A Case Study: An Antibody Against an Anti-Sigma Factor Antagonist

The most distinctive feature of this site is an arginine at the end of a helix, where the chain turns into a loop. It offers a long, positively charged side chain with greasy residues close by and lysines a little further along. The protein that carries it is an anti-sigma factor antagonist from Deferribacterales, a member of a family that frees sigma factors by binding the proteins that hold them inactive. The binder is an antibody Fv, with one heavy and one light variable domain. Every structure and every outcome described here is computed, not measured.

Target sequence: MAFNSENTEFGGKLFETLYPINELDSYNGEELKKYTVEVVSGIDAVIINFTKVSYLNSSGLRELIQILKLMKENNKSFFLTSVNKEIMKIFVSTNLNRLFSIHESNEDAMKSFA

Starting antibody, the first baseline: VH: QVQLQESGAEVMKPGASVKISCKATGYTITDYYMEWMKQRPGGGLEYIGEIYLERDYIYYNEKFKGKATFTADTSSNTAYMQLSSLTSEDSAVYYCARLEEGVLYWGQGTTLTVSS VL: DIELTQSPATLSVTPGDSVSLSCRASQSVLGVLHWYQQKSHEPPRLLIKYDSILESGIPSRFSGSGSGTDFTLSINSVETEDFGMYFCGQVGYLPPTFGGGTKLEIK

The two are predicted to dock like this:
């Protein structure tokens, strides 16, 4: 699955926002992680925007944790945004929302960082 | 910067109740999980439970149901844990901790001594 | 509950020695395992987060590694300030659980 991305400057910080589509599972998560590795040195934070995500499974959650660890290893910030109710239930039911910085919008995430 | 300041040491009688406070500065307590821990002499740490005010969420470890009760006062940015029906087994150091992206940041600890 | 088993219970060393402390989890913790130092009458101090990431302000002689269920905290060339208790904790699953600790003491 392909995903769109964009680079944005806010408050003197550089953000790379990734827009996964439909599923977040082991395959799509691996693609997101690979892309993150390629861009992490050139940015201050990564945002994964869930606007177009309709499905999340346990493998996708594991990939998100791996991306979180990658960002922390590089002393960079990692945000999740625009998570709909159904996907949020998955985070909450596993108690893994406790690991992530989750915001209503990209702008909210960028403001919290700056 | 960010700090958790717990209430001072307590000496209590068996059967009493005690309320331990945890005042946060540098952030708003509604924004993060607040966890509570018990450490008896000899170093073992036990998770008591957690509170997350944004979602009115409280979780108690099964071992502490009926023993511990969590409350908070958002106007004073202070969390509380009440321990009821105290026994000598409740003598311990009690910590509050802020959970930030899967990482715990601890308060100074409150020593509770229950003397019979 | 996920059990964290630490070994050894006590480790006696001379300053300048290098040491390794073990933490074994009863099941995978998704890499959400942290290492703490605790000195007498002090709260736990975070050393290593997510099994291998050094916390800001912690000396580089501390390092962490792990795979699956086996995790190691290493101290290269122990200094006198390093004596105290060390324990691992996991917060990925409820309830969060902690190891019994390893006491690092002067020989």

Residues are numbered sequentially along each chain. The arginine is target R98. In the starting model, heavy E35 and E50 both form salt bridges with it, heavy Y33 and L99 lie against it, and the backbones of heavy G102 and light V91 hydrogen-bond to it. Heavy E101 pairs with target K72 and light D51 with target K69. Light L30, V32, Y50 and I53 cover the helix surfaces around these lysines, and light L94 touches target N95.

The first mutant combines heavy R55Y, heavy G102I and light D51Q. Its grip on the target is predicted to be greatly loosened, so the baseline stands. R55 only grazes target V92 and N97, but G102 bonds to R98 through its backbone and D51 pairs with K69. No reliable placement is predicted for any of the three new residues. Glutamine has no charge to offer K69, which may contribute, though the three mutations cannot be separated.

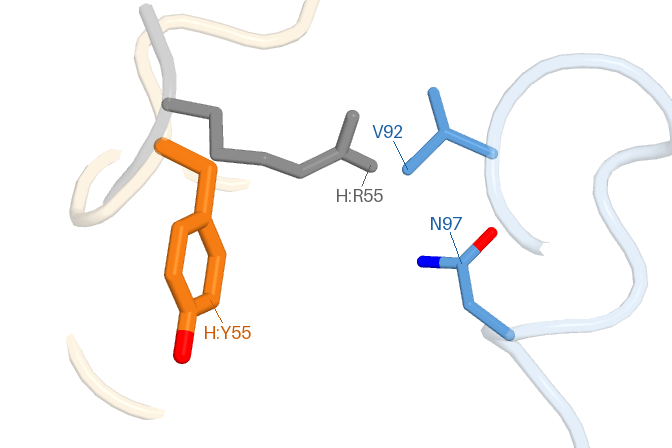
Heavy R55Y, with the old side chain in gray, the new one in orange and target V92 and N97 in blue. The close-ups each come from a single predicted structure, whose polar contacts are dashed; the discussion ignores those that don't recur across predictions.

The next mutant carries heavy R55E, heavy E101D and light L30K. Predicted affinity for this variant goes down sharply, and the baseline is kept. E101 had paired with K72 and rested on target L99, while L30 had covered target R62 and I65. The model does not place the replacements with confidence. Lysine at light 30 brings positive charge towards R62, a plausible source of repulsion, but the blame cannot be assigned to one mutation.

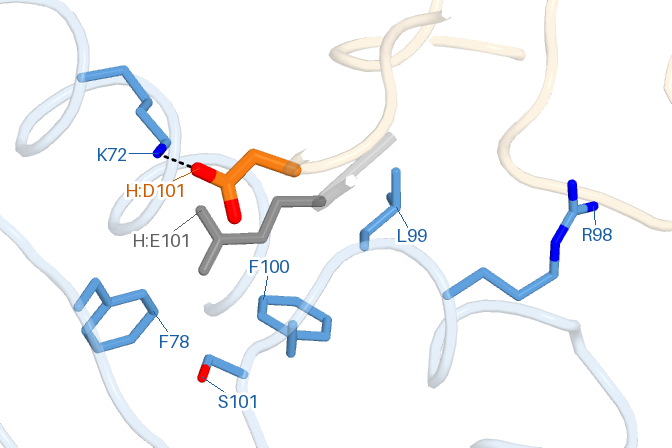
Heavy E101D beside target K72, F78, R98, L99, F100 and S101.

Light I53T is tested alone. The variant is predicted to bind the target much worse, and the baseline is unchanged. I53 lies over K69, K72 and E73, covering the carbon-rich parts of these side chains. Threonine is smaller and more polar, and its position is not predicted reliably. The loss of greasy surface is the likely cost.

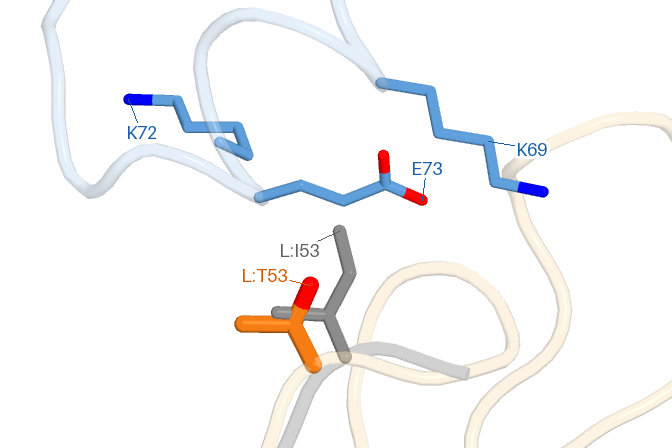
Light I53T beside target K69, K72 and E73.

The binder is next altered by heavy Y33W. Its grip on the target is thereby loosened, by prediction, and the baseline stays. Y33 hydrogen-bonds to target N97 and lies against R98. W33 keeps the contact with R98 but loses the bond to N97, and the backbone pairing between heavy G102 and R98 disappears as well. Tryptophan is aromatic like tyrosine but bulkier, and the extra size probably disturbs the fit.

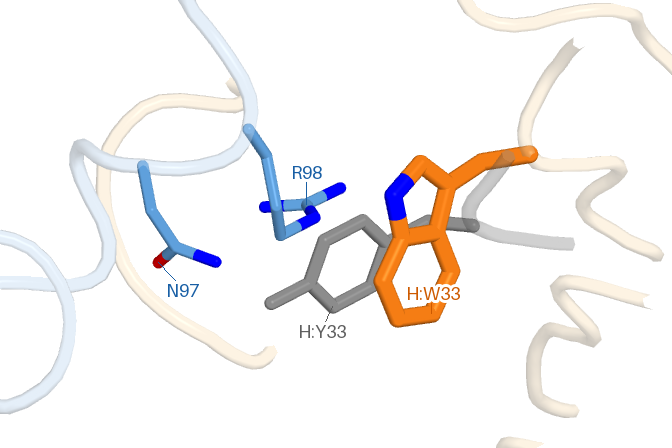
Heavy Y33W beside target N97 and R98.

Predicted affinity for the light Y50D variant goes down, and the baseline is retained. Y50 spreads over target L68 and K72. Aspartate might be expected to suit a lysine-rich surface, yet it is not placed with confidence here. The inference is that the broad aromatic surface matters more at this position than an added negative charge.

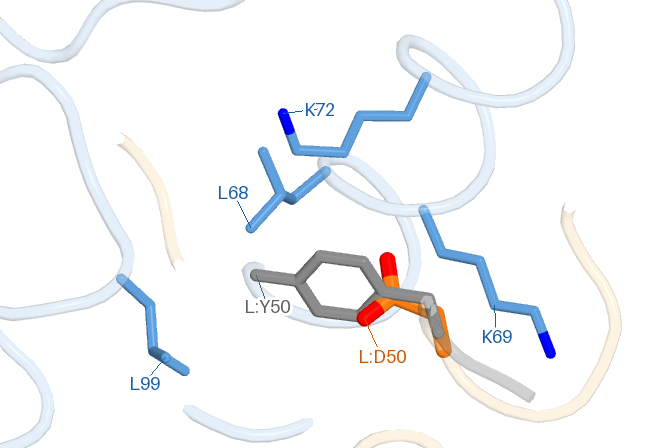
Light Y50D beside target L68, K69, K72 and L99.

The light L94S variant is predicted to bind the target worse, so it is not carried forward. Serine still touches N95, as leucine did, and light Y93 gains a contact with target L96. Elsewhere, heavy E35 loses its salt bridge with R98, and the backbone of light V91 loses its hydrogen bond to the same arginine. Those two losses at R98 probably outweigh the one gain.

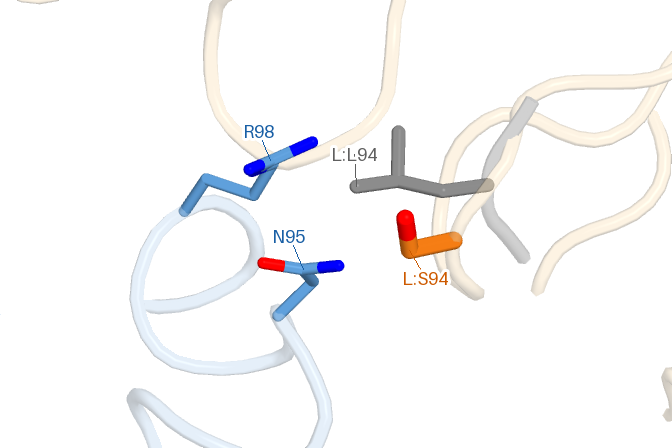
Light L94S beside target N95 and R98.

The binder is altered by heavy E50K. Its grip on the target is predicted to be loosened greatly, and the baseline remains. E50 forms a salt bridge with R98. Lysine reverses the charge, setting positive against positive, and no dependable position is found for it. Repulsion between like charges is the natural explanation.

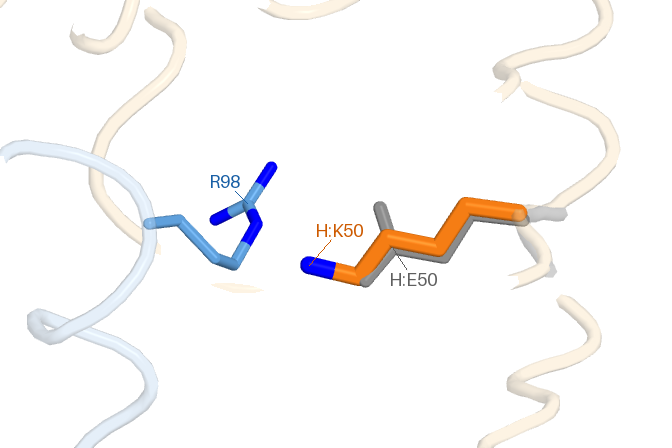
Heavy E50K beside target R98.

Predicted affinity for the light P96Q variant goes up by a large margin, and this mutant becomes the new baseline. The contacts at position 96 hardly change: proline only grazes R98, and so does glutamine. The visible gain is next door, where light L94 now reaches R98 as well as N95. That seems a small change for so large an effect, and the contacts do not fully explain it.

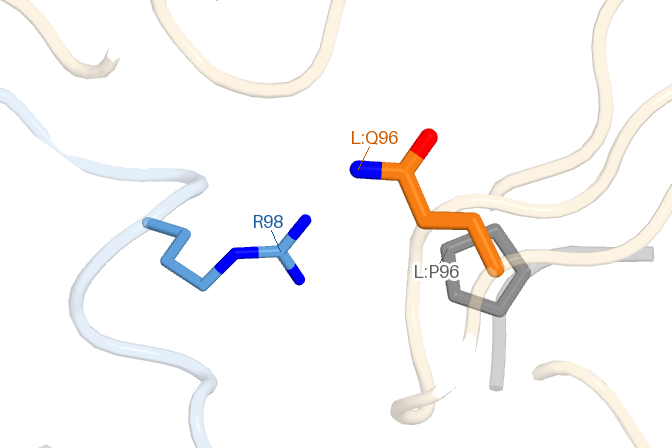
Light P96Q beside target R98.

On this new baseline, the heavy R55L variant is predicted to bind the target worse, and it is set aside. R55 makes only slight contact with V92 and N97. Leucine finds a greasy partner in target L99, but the antibody sits differently on the target. One favourable contact evidently does not make up for the shift, and the contacts do not show exactly what is lost.

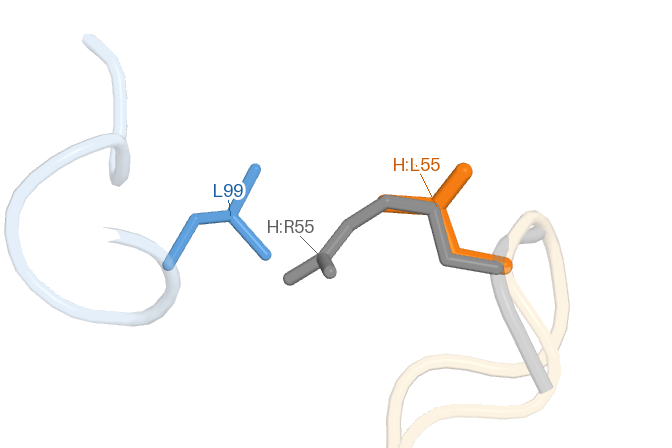
Heavy R55L beside target L99.

Light I53T is tried again, now alongside Q96. The grip on the target is once more predicted to be much looser, and the baseline stays. This time threonine is placed, and it touches only E73, whereas isoleucine also covers K69 and K72. The loss of greasy cover over the two lysines fits both results.

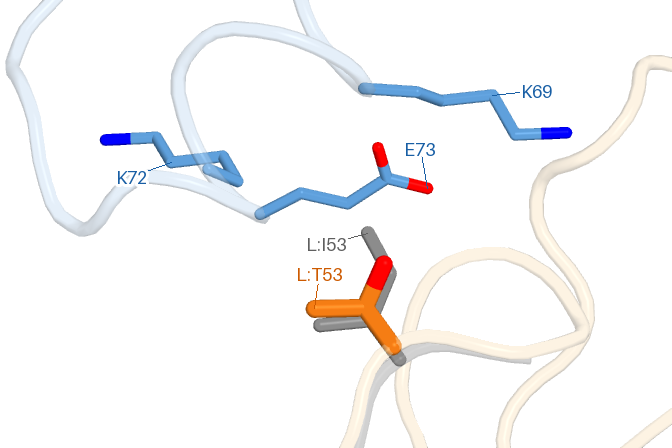
Light I53T on the P96Q baseline, beside target K69, K72 and E73.

Another mutant combines heavy T28S, heavy R55F and heavy L99F. Its predicted affinity goes down sharply, and the baseline is kept. T28 has no steady contact with the target, R55 has only a slight one, and heavy L99 rests on R98. None of the replacements is positioned reliably. Phenylalanine is larger than leucine and may crowd the arginine, but the mutations arrive together and the cause stays open.

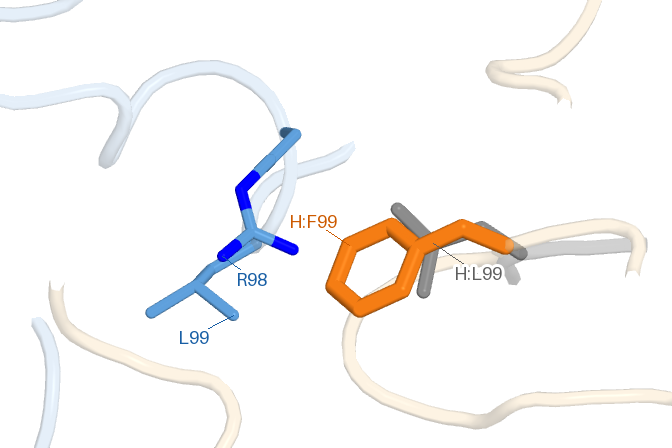
Heavy L99F beside target R98 and L99.

The variant with heavy Y33W, heavy R55L and light Y50I is predicted to bind the target far worse, and it is not adopted. On this baseline Y50 covers L68, K69 and K72. Isoleucine is greasy but offers less surface than tyrosine, and it has no confident position, nor do the other two new residues. Y33W and R55L each lower the prediction when made alone, so the share due to Y50I is unknown.

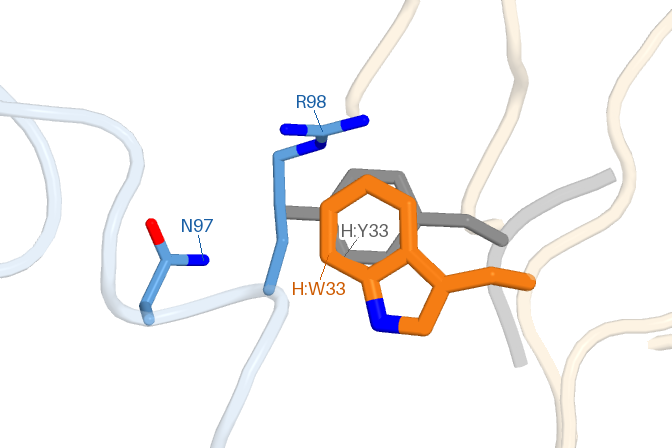
Heavy Y33W, from the mutant that also carries heavy R55L and light Y50I, beside target N97 and R98.

The binder is altered by light Y93E. Its grip on the target is predicted to stay about as it was, so the baseline is not replaced. Neither tyrosine nor glutamate makes steady contact with the target here. Nearby, light Q96 gains a hydrogen bond to R98 while light L94 lets go of it. The two changes may roughly cancel.

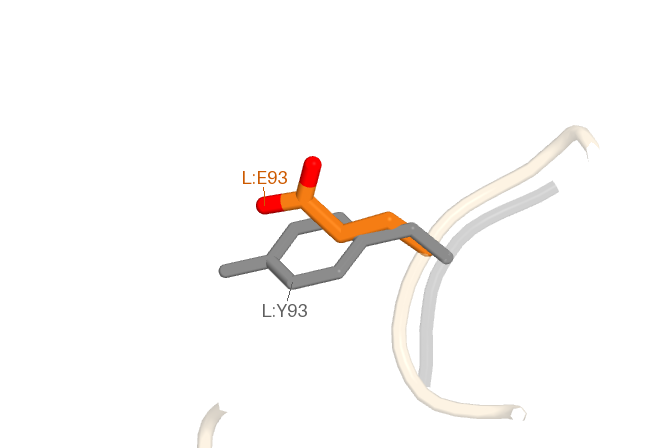
Light Y93E, with no target residue close enough to be drawn.

Predicted affinity for the light L94G variant goes up, and this mutant becomes the baseline. Leucine had rested on N95 and R98. The backbone of G94 now hydrogen-bonds to target T94, N95 and R98, and the backbone of light G31 bonds to K69. Against this, heavy E35 loses its salt bridge with R98 and light Y50 its contact with L68. Glycine has no side chain, which probably lets the backbone come close enough to form the new bonds. Serine, tried on the first baseline, does not gain them.

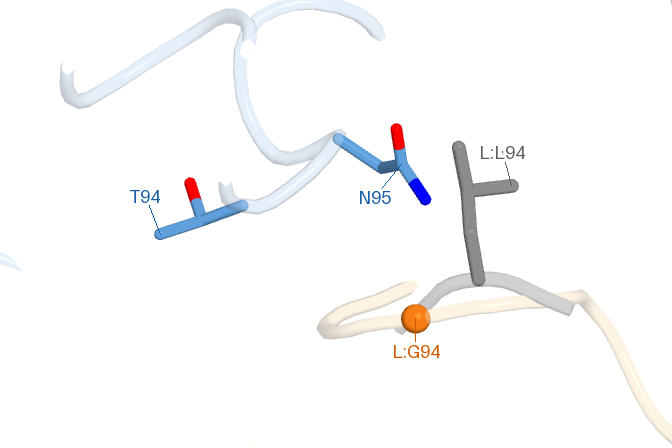
Light L94G beside target T94 and N95.

The heavy L99F variant, now made alone, is predicted to bind the target worse, and the baseline stays. Phenylalanine still lies against R98, and heavy E35 regains its salt bridge there. But heavy G102 loses its backbone pairing with R98, and heavy E101 its contact with target S101. The bulkier ring probably upsets its neighbours in the loop.

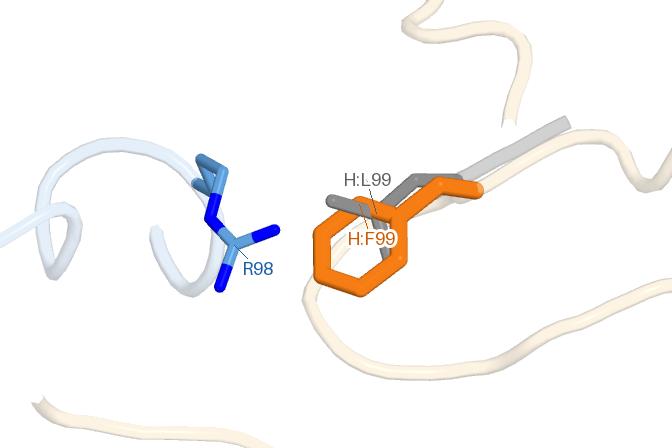
Heavy L99F beside target R98.

The next mutant combines heavy Y57K, light I53T and light Y93E. Its grip on the target is predicted to be tightened, and it becomes the baseline. K57 hydrogen-bonds to N95, where tyrosine only grazed N95 and V92. The side chain of T53 now hydrogen-bonds to E73 and to that residue's backbone, and the backbone of E93 bonds to N95. The added polar contacts plausibly help, but the three mutations are not separated. I53T had lowered the prediction on both earlier baselines, so its effect appears to depend on its surroundings.

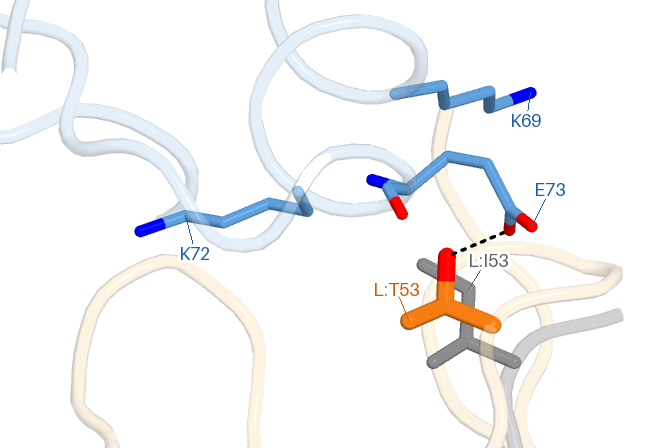
Light I53T, from the mutant that also carries heavy Y57K and light Y93E, beside target K69, K72 and E73.

Predicted affinity for the variant with heavy G102N, light L30R and light V91I goes down sharply, and the baseline is kept. G102 pairs with R98 through its backbone, L30 covers R62, I65 and L96, and V91 rests on target L99. All three replacements lack a trustworthy position. Arginine at light 30 would face R62 with like charge, a possible but unproven cause.

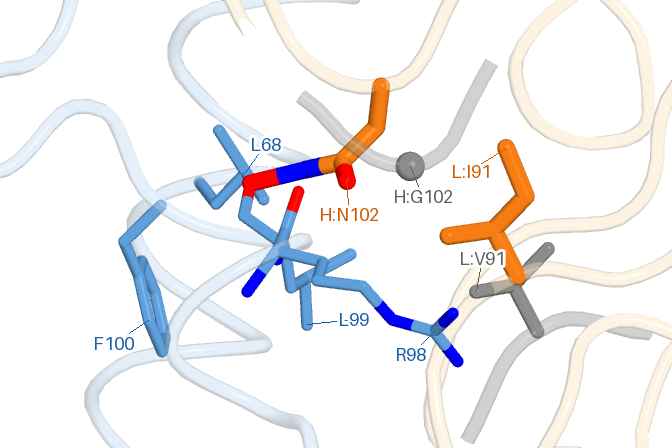
Heavy G102N and light V91I beside target L68, R98, L99 and F100.

The variant with heavy E101Q, light E93W and light G94H is predicted to bind the target far worse, and the baseline stands. E101 pairs with K72, and the backbones of E93 and G94 bond to N95 and R98 respectively. The new residues are not placed with confidence. Glutamine cannot form a salt bridge with K72, which may be part of the loss, though the mutations cannot be told apart.

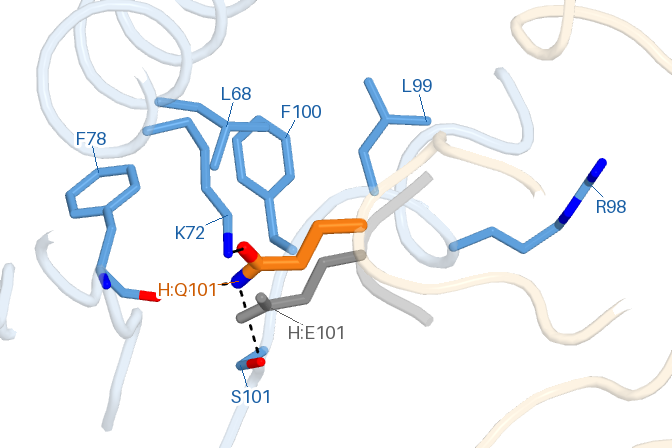
Heavy E101Q beside target L68, K72, F78, R98, L99, F100 and S101.

The best design by prediction is therefore the mutant that adds heavy Y57K, light I53T and light Y93E to light P96Q and L94G.

Final antibody: VH: QVQLQESGAEVMKPGASVKISCKATGYTITDYYMEWMKQRPGGGLEYIGEIYLERDKIYYNEKFKGKATFTADTSSNTAYMQLSSLTSEDSAVYYCARLEEGVLYWGQGTTLTVSS VL: DIELTQSPATLSVTPGDSVSLSCRASQSVLGVLHWYQQKSHEPPRLLIKYDSTLESGIPSRFSGSGSGTDFTLSINSVETEDFGMYFCGQVGEGPQTFGGGTKLEIK

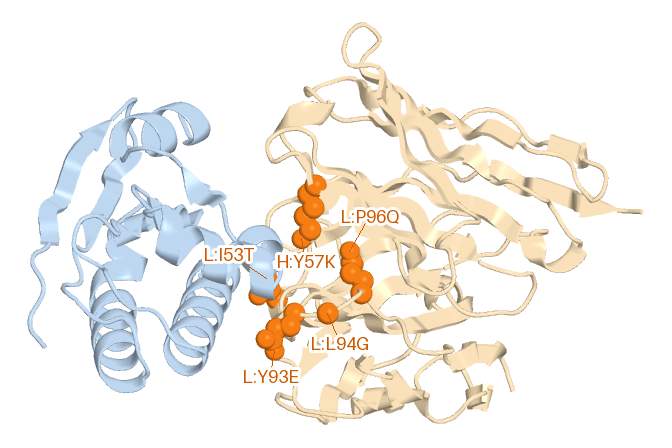
The whole final complex, with the target in pale blue, the binder in pale orange and the side chains that differ from the start as orange spheres.

What the predictions favor, above all, is a negatively charged pocket for R98. Heavy E50 should stay acidic, since reversing its charge alone is costly. Heavy E35 also pairs with R98 in the final model, but that bridge comes and goes between designs. Heavy Y33 and L99 are best left alone, as a larger aromatic residue at either position lowers the prediction. Heavy G102 is best kept as glycine, though its replacements were tested only in combination.

Around the lysines, the predictions favor a broad aromatic residue at light 50, and probably acids at light 51 and heavy 101, where the evidence comes only from combined mutations. Light 30 looks better greasy than positive, with the same caution. Light 53 depends on context: isoleucine is preferred on the two earlier baselines, while threonine appears in the best design only alongside two other mutations.

At light 94, glycine is favored, and at light 96, glutamine. Light 93 tolerates glutamate, and lysine at heavy 57 is promising but never tested alone. Heavy R55 touches little, yet no replacement improves the prediction. The things to avoid are positive charge facing R98, extra bulk beside it, and the loss of broad cover over the lysines.